# Reading a nanobody interface with GABARAPL1

The target is GABA type A receptor associated protein like 1 (GABARAPL1): LRSIMKFQYKEDHPFEYRKKEGEKIRKKYPDRVPVIVEKAPKARVPDLDKRKYLVPSDLTVGQFYFLIRKRIHLRPEDALFFFVNNTIPPTSATMGQLYEDNHEEDYFLYVAYSDESVYGK

The starting nanobody is: QVQLQESGGGLVQAGGSLRLSCAASGSTDGIDIMGWYRQAPGKQRELVAAISTEGITEYANSVKGRFTISRDNAANTVYLQMNSLKPEDTAVYYCNVVKEEGGDIISMYWGQGTQVTVSS

In silico complex, binder last:
């Protein structure tokens, strides 16, 4: 089994706060899904300035990957991997599909990123 | 807001070619990705091709080797060269841009669509 993923957003905000925020976002922006993006433990890549993103359902995982690479200023040769529930999602999936399959009870999708292909290493 | 103007669709024989164009106007600062989606009757809308400002491309497996996406960043225009067309390419093709709105909100803007019909 893969290790439990850790997110600072959950430590900073109690569940009921996160659930109210997730519900509010889904109501206000029905064509978008709320996504938390954080650096995986021990990853040797820059932190993001912001961790909460409202992401269109039709955006592909591959397109979101390139937007995040730009925000953390990676060179084209630098490796980057996404993890959702300790699994690397396929780039051809939409963020809406990923959200529906993987969102938590607070209505957020949680995505970790790392320069390593195994979470936490 | 971003306005998208598509052109180049139409009817073509199998094996033929078409070139789609789409120009973006309006609030074009922050456009990062331009591309094309398509939707055939009874099917979900699917990504066909996308291209970043740096020229990095993504293609659906079904169109690799036949379609080529390109963009003119100065003109905010994206092109799709469609060669070796097949009847299964018949769909409404939608121009699409991905824009970052103030940091944490990502928007997709869509054209009205242009019909591509490939006859056997």
């Amino acid at each position: 089994l893969r290790s439990i993923m850790k997110f600072q957003y959950k430590e900073d905000h109690p569940f009921e706060y996160r659930k109210k925020e997730g519900e509010k976002i889904r109501k206000k922006y029905p064509d978008r899904v709320p996504v938390i993006v954080e650096k995986a433990p021990k990853a040797r890549v820059p932190d993001l300035d912001k961790r909460k993103y409202l992401v269109p359902s039709d955006l592909t995982v591959g397109q979101f990957y390139f937007l995040i690479r730009k925000r953390i200023h990676l060179r084209p040769e630098d490796a980057l991997f996404f993890f959702v529930n300790n699994t690397i999602p396929p780039t051809s999936a939409t963020m809406g599909q990923l959200y529906e399959d993987n969102h938590e009870e607070d209505y957020f999708l949680y995505v970790a990123y790392s320069d390593e292909s195994v979470y936490g290493k | 807001q971003v306005q998208l103007q598509e052109s180049g669709g139409g009817l073509v024989q199998a094996g033929g070619s078409l070139r789609l164009s789409c120009a973006a106007s309006g609030s074009t600062d922050g456009i990062d990705i331009m591309g094309w989606y398509r939707q055939a009757p009874g099917k979900q809308r699917e990504l066909v091709a996308a291209i970043s400002t740096e020229g990095i491309t993504e293609y659906a497996n079904s169109v690799k080797g036949r379609f080529t996406i390109s963009r003119d960043n100065a003109a905010n225009t994206v092109y799709l060269q469609m060669n070796s067309l097949k009847p299964e390419d018949t769909a409404v093709y939608y121009c699409n841009v991905v824009k970052e709105e103030g940091g944490d909100i990502i928007s997709m803007y869509w054209g009205q669509g242009t019909q591509v019909t490939v006859s056997s």

The site spans a helical stretch of the target from G62 to R71, the strand residues R32 and K52 to P56, and nearby loop residues including K50, D58, L59 and T60. Numbering is sequential along each chain rather than by an antibody scheme.

Every structure and outcome here comes from computation, with no affinity measured. Each mutant is made from the running best, initially the starting nanobody, and compared with it.

## CDR3 along the strand and helix

Q: The binder's I106, in CDR3, makes backbone hydrogen bonds to target R32 and L54 and rests against P56, F64 and L67. What does I106L do?

A: Predicted binding is weaker. Leucine keeps the hydrogen bonds but loses target L67, although binder E54 now meets target K70. Moving the side chain's branch probably spoils its fit in this hydrophobic patch.

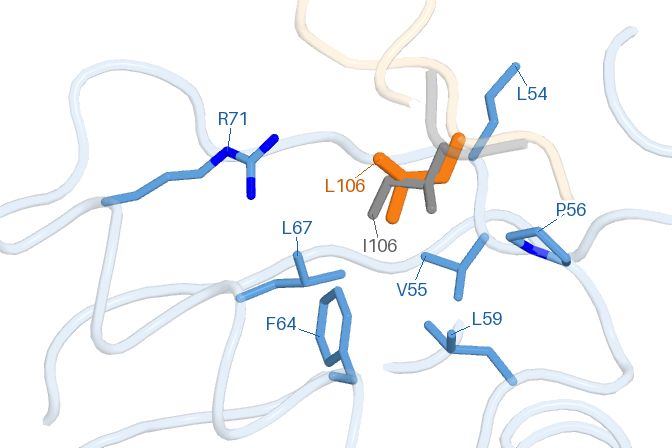
I106L near target P56, F64 and L67, with the old side chain gray, the new one orange and target residues blue. Each close-up shows one of several predicted models, with close polar atoms joined by dashes; the text follows the consensus of the predictions, so the two can differ.

Q: The binder's D104, in CDR3, forms a backbone-to-backbone hydrogen bond with target L54. How does D104G fare?

A: It gives stronger predicted binding and becomes the running best. The L54 bond needs no side chain and survives, while binder G103 loses its backbone bond to target R71. Glycine may let the loop settle more easily against the strand.

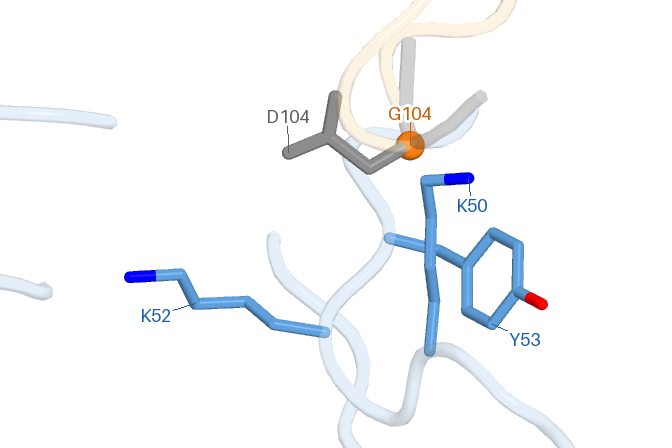
D104G beside target K50, K52 and Y53.

Q: Further along CDR3, M108 lies across target P56, D58 and L59. What follows from M108A?

A: Predicted binding is far weaker. Alanine reaches only P56, and binder E58 loses its hydrogen bond to target T60. Methionine's long, flexible side chain probably covers a surface that a methyl group leaves bare.

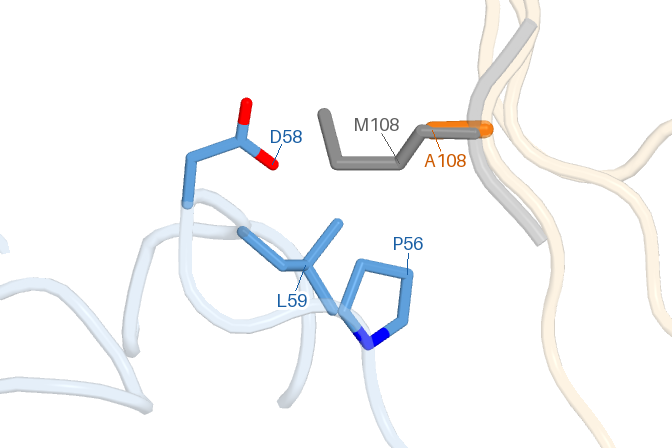
M108A with target P56, D58 and L59.

Q: CDR3's E100 leans on target R71 and forms a salt bridge with it. What happens with E100D?

A: The running best takes on this swap, as predicted binding is stronger. The salt bridge remains. Binder W110 gains contact with target D58, while binder E58 slips away from target F66. A shorter acid may hold the charge pair with less flexibility to give up.

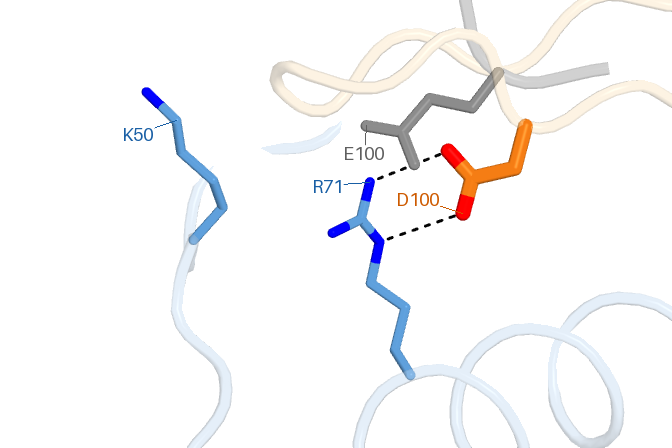
E100D near target K50 and R71.

## CDR2 and the CDR3 loop

Q: The binder's S52, in CDR2, touches target F66, and G102, in CDR3, only grazes R71. How do S52Y and G102N do together?

A: The pair weakens predicted binding. Tyrosine contacts target Q63 and F66, and asparagine finds no lasting partner. Binder I56 loses F66, and binder E58 loses its bond to target T60. The ring may crowd its neighbours, but neither swap is tested alone.

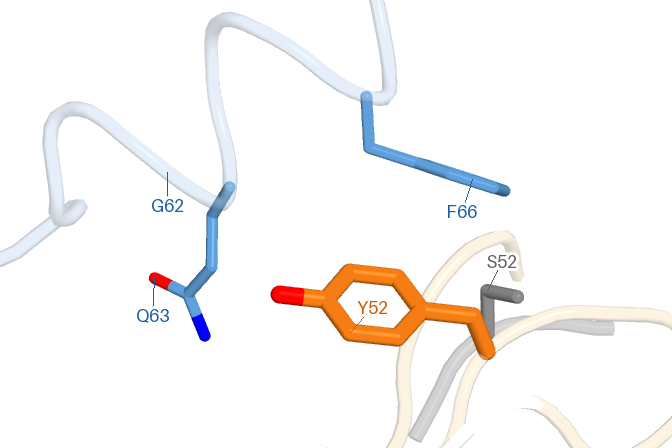
S52Y beside target G62, Q63 and F66.

Q: CDR3's G103 brushes the target's basic K50, K52 and R71. What is the effect of G103D?

A: Predicted binding is essentially unchanged, and the running best keeps glycine. Aspartate does form a salt bridge with K50. Its benefit may be offset by the cost of shedding water and restraining a flexible lysine.

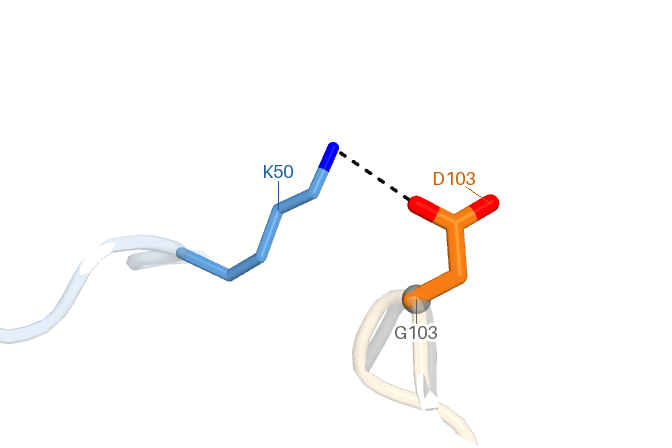
G103D with target K50.

Q: The binder's I106 still has its backbone bonds and touches target P56, F64 and L67. How does I106L fare now that G104 and D100 are present?

A: Once again, predicted binding is weaker. Leucine retains everything but the L67 contact. The repeat supports the inference that reaching L67 matters here.

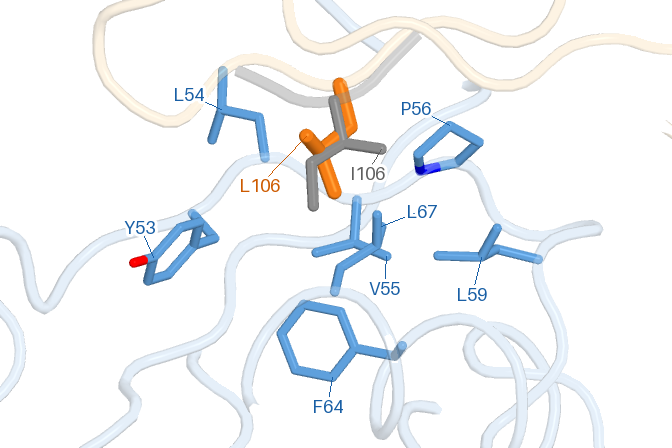
I106L among target residues including P56, L59, F64 and L67.

Q: In CDR2, A50 barely meets target Q63, and T53 skims F66 and K70. What comes of A50T with T53V?

A: This mutant has weaker predicted binding. Both new residues remain marginal contacts, but binder I33 loses target L67, binder L47 loses target T60, and binder Y37 loses its hydrogen bond to the backbone of target D58. Extra bulk at 50 could shift the nanobody's seating, though T53V may contribute.

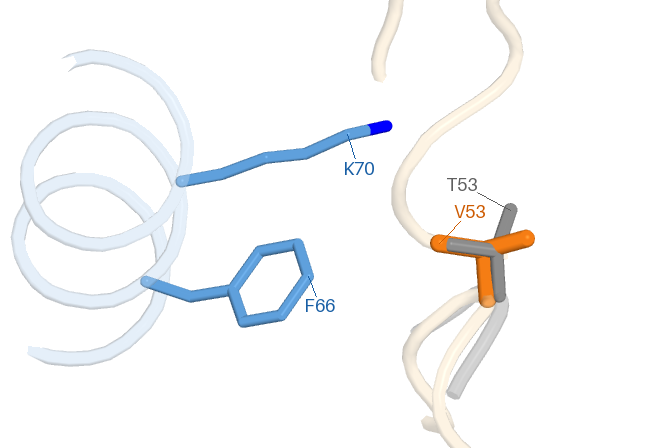
T53V near target F66 and K70.

## The CDR3 glycines and CDR1

Q: The binder's G104 holds target L54 through its backbone alone. What does G104W bring?

A: Predicted binding becomes much weaker. Tryptophan keeps that bond and touches target I25, K52, Y53 and L54, and binder G103 regains its bond to R71. However, binder I105 loses L54. Accommodating the ring may strain the loop, so more contact need not mean a better fit.

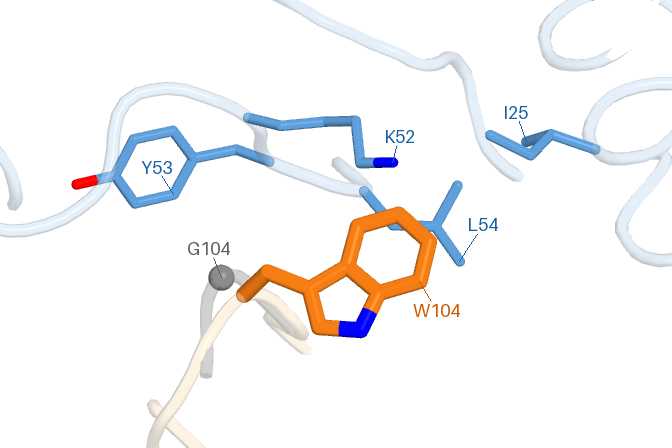
G104W with target I25, K52, Y53 and L54.

Q: The binder's D29, in CDR1, has no consistent contact with the target. How does D29S compare?

A: Predicted binding stays about level, and the swap is not kept. Serine has no steady partner either, so this position probably lies outside the working interface.

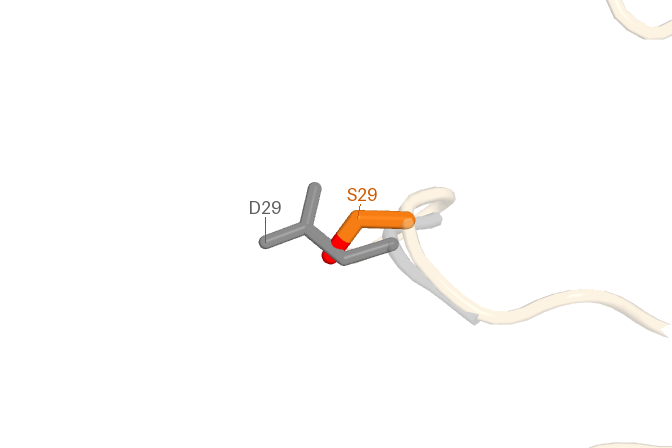
D29S, with no target residue close enough to be drawn.

Q: Back in CDR3, G103 sits at the fringe of target K50, K52 and R71. What about G103N?

A: There is no clear change in predicted binding, so glycine stays. Asparagine only brushes K50 and R71. Together with the aspartate result, this suggests that the position tolerates small polar side chains without profiting from them.

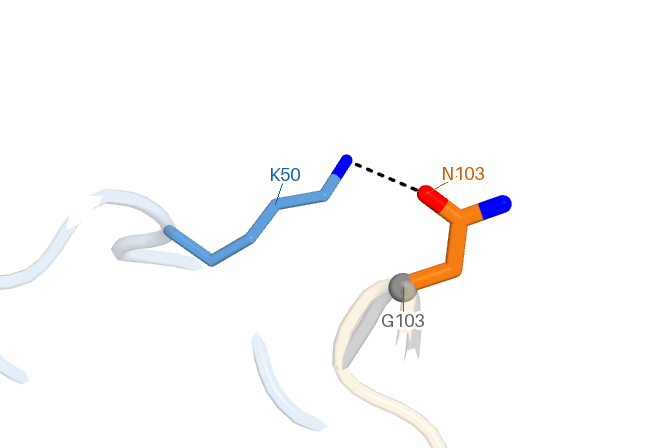
G103N beside target K50.

## Around the helix and neighbouring strand

Q: CDR2's I56 rests on target F66, while CDR3's G102 just skirts R71. What results from I56L plus G102P?

A: Predicted binding is stronger, and both swaps enter the running best. Leucine keeps F66, and proline has no steady contact. Binder L47 and A50 now press against target Q63, and binder E58 against G62, while binder W110 loses target D58. Leucine may seat CDR2 better, or proline may stiffen CDR3, but this mutant cannot separate the two.

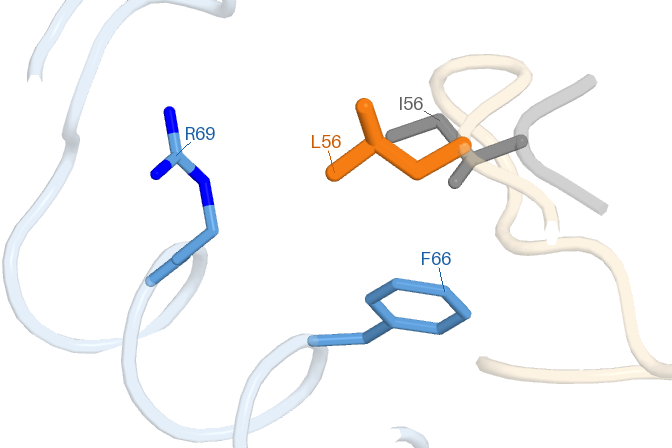
I56L near target F66 and R69.

Q: CDR2's E58 hydrogen-bonds to target T60 and the Q63 backbone and touches G62 and F66. CDR3's G104 pairs with the backbone of target L54. How do E58R and G104I fare together?

A: They make predicted binding weaker. Arginine trades the T60 and Q63 bonds for one to the G62 backbone and also reaches T91. Isoleucine keeps the L54 bond and touches K52 and L54, while binder I105 gains target Y29. The lost hydrogen bonds, the bulk at 104, or both could be responsible.

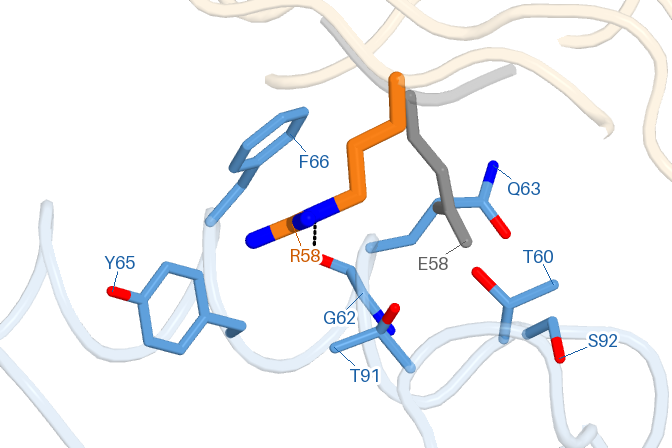
E58R among target residues including T60, G62, Q63, F66 and T91.

Q: CDR3's I106 remains against target P56, F64 and L67. What does the aromatic swap I106F do?

A: Predicted binding holds roughly steady, and isoleucine is retained. Phenylalanine keeps these contacts and the backbone bonds, and adds target Y53. Binder D32 also gains packing with target K70, and binder V98 with L67. Unlike leucine, the ring reaches L67, which may explain why it is tolerated.

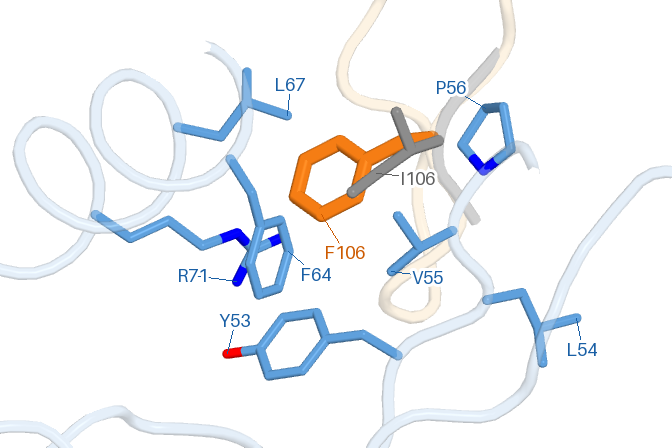
I106F with target residues including Y53, P56, F64 and L67.

Q: CDR2's A50 now sits against target Q63. What is the outcome of A50M?

A: Far weaker binding is predicted. Methionine still touches Q63, but binder L47 loses it, and binder E58 loses both its T60 bond and its G62 contact. The longer side chain probably wedges the surfaces apart, consistent with the earlier mutant carrying A50T.

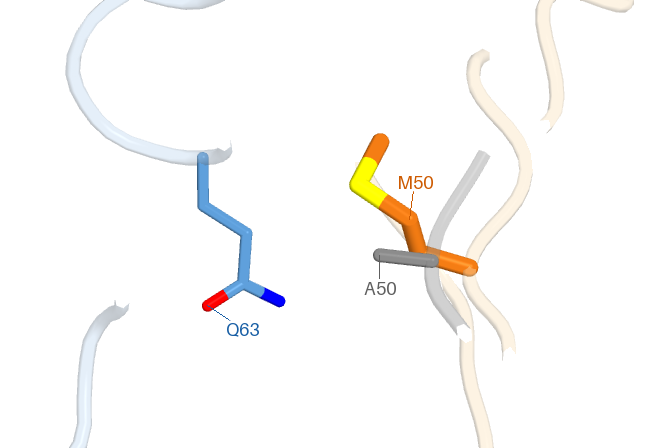
A50M with target Q63.

Q: CDR3's P102 makes no lasting contact with the target. How does P102I do?

A: The swap leaves predicted binding much the same and is not adopted. Isoleucine finds no stable partner either, so proline's rigid ring appears dispensable here.

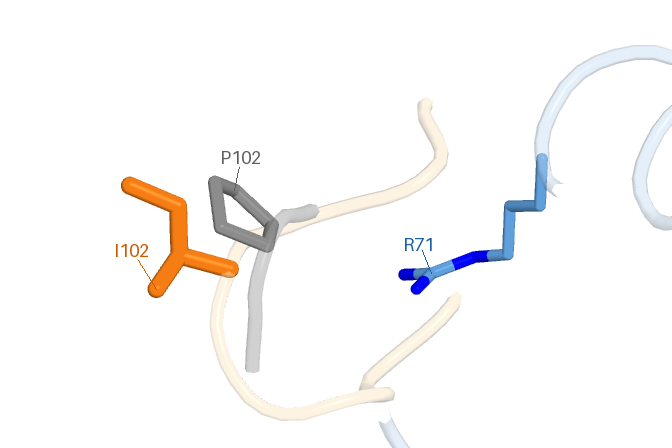
P102I near target R71.

## The resulting complex

The overall best carries I56L, E100D, G102P and D104G. Its predicted binding is far stronger than that of the starting nanobody, and its interface is modelled with confidence.

Its sequence is: QVQLQESGGGLVQAGGSLRLSCAASGSTDGIDIMGWYRQAPGKQRELVAAISTEGLTEYANSVKGRFTISRDNAANTVYLQMNSLKPEDTAVYYCNVVKDEPGGIISMYWGQGTQVTVSS

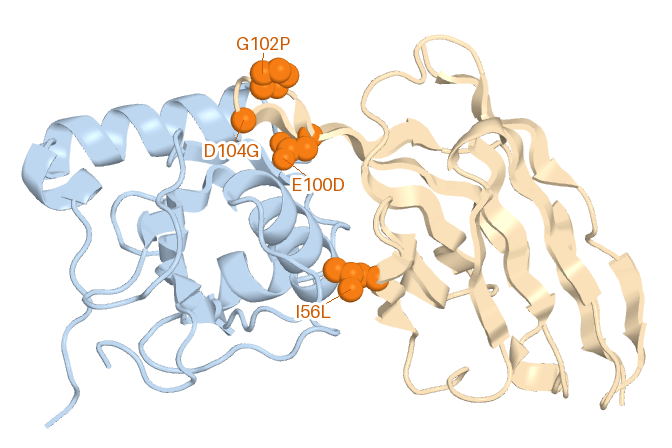
The whole final complex, with the target pale blue, the binder pale orange and side chains that differ from the start as orange spheres.

## What this target wants from a binder

The predictions favor a CDR3 that bonds to the backbone of target L54 through binder positions 104 and 106. Glycine suits 104. Position 106 needs a hydrophobic side chain spanning target P56, F64 and L67, as isoleucine and phenylalanine do. A long side chain like methionine at 108 covers target P56, D58 and L59, and aspartate at 100 pairs with target R71.

On the CDR2 side, they favor a small residue at binder 50 against target Q63, an aliphatic one at 56 against F66, and glutamate at 58 bonding to T60, though the evidence for 56 and 58 comes from paired swaps. Binder D32, I33, Y37, L47, V98, I105 and S107 also line the interface but are never varied.

The predictions argue against bulk at binder 50 or 104, leucine at 106 and trimming 108 to alanine. Single swaps at 29, 102 and 103 make little difference, even when one adds a salt bridge.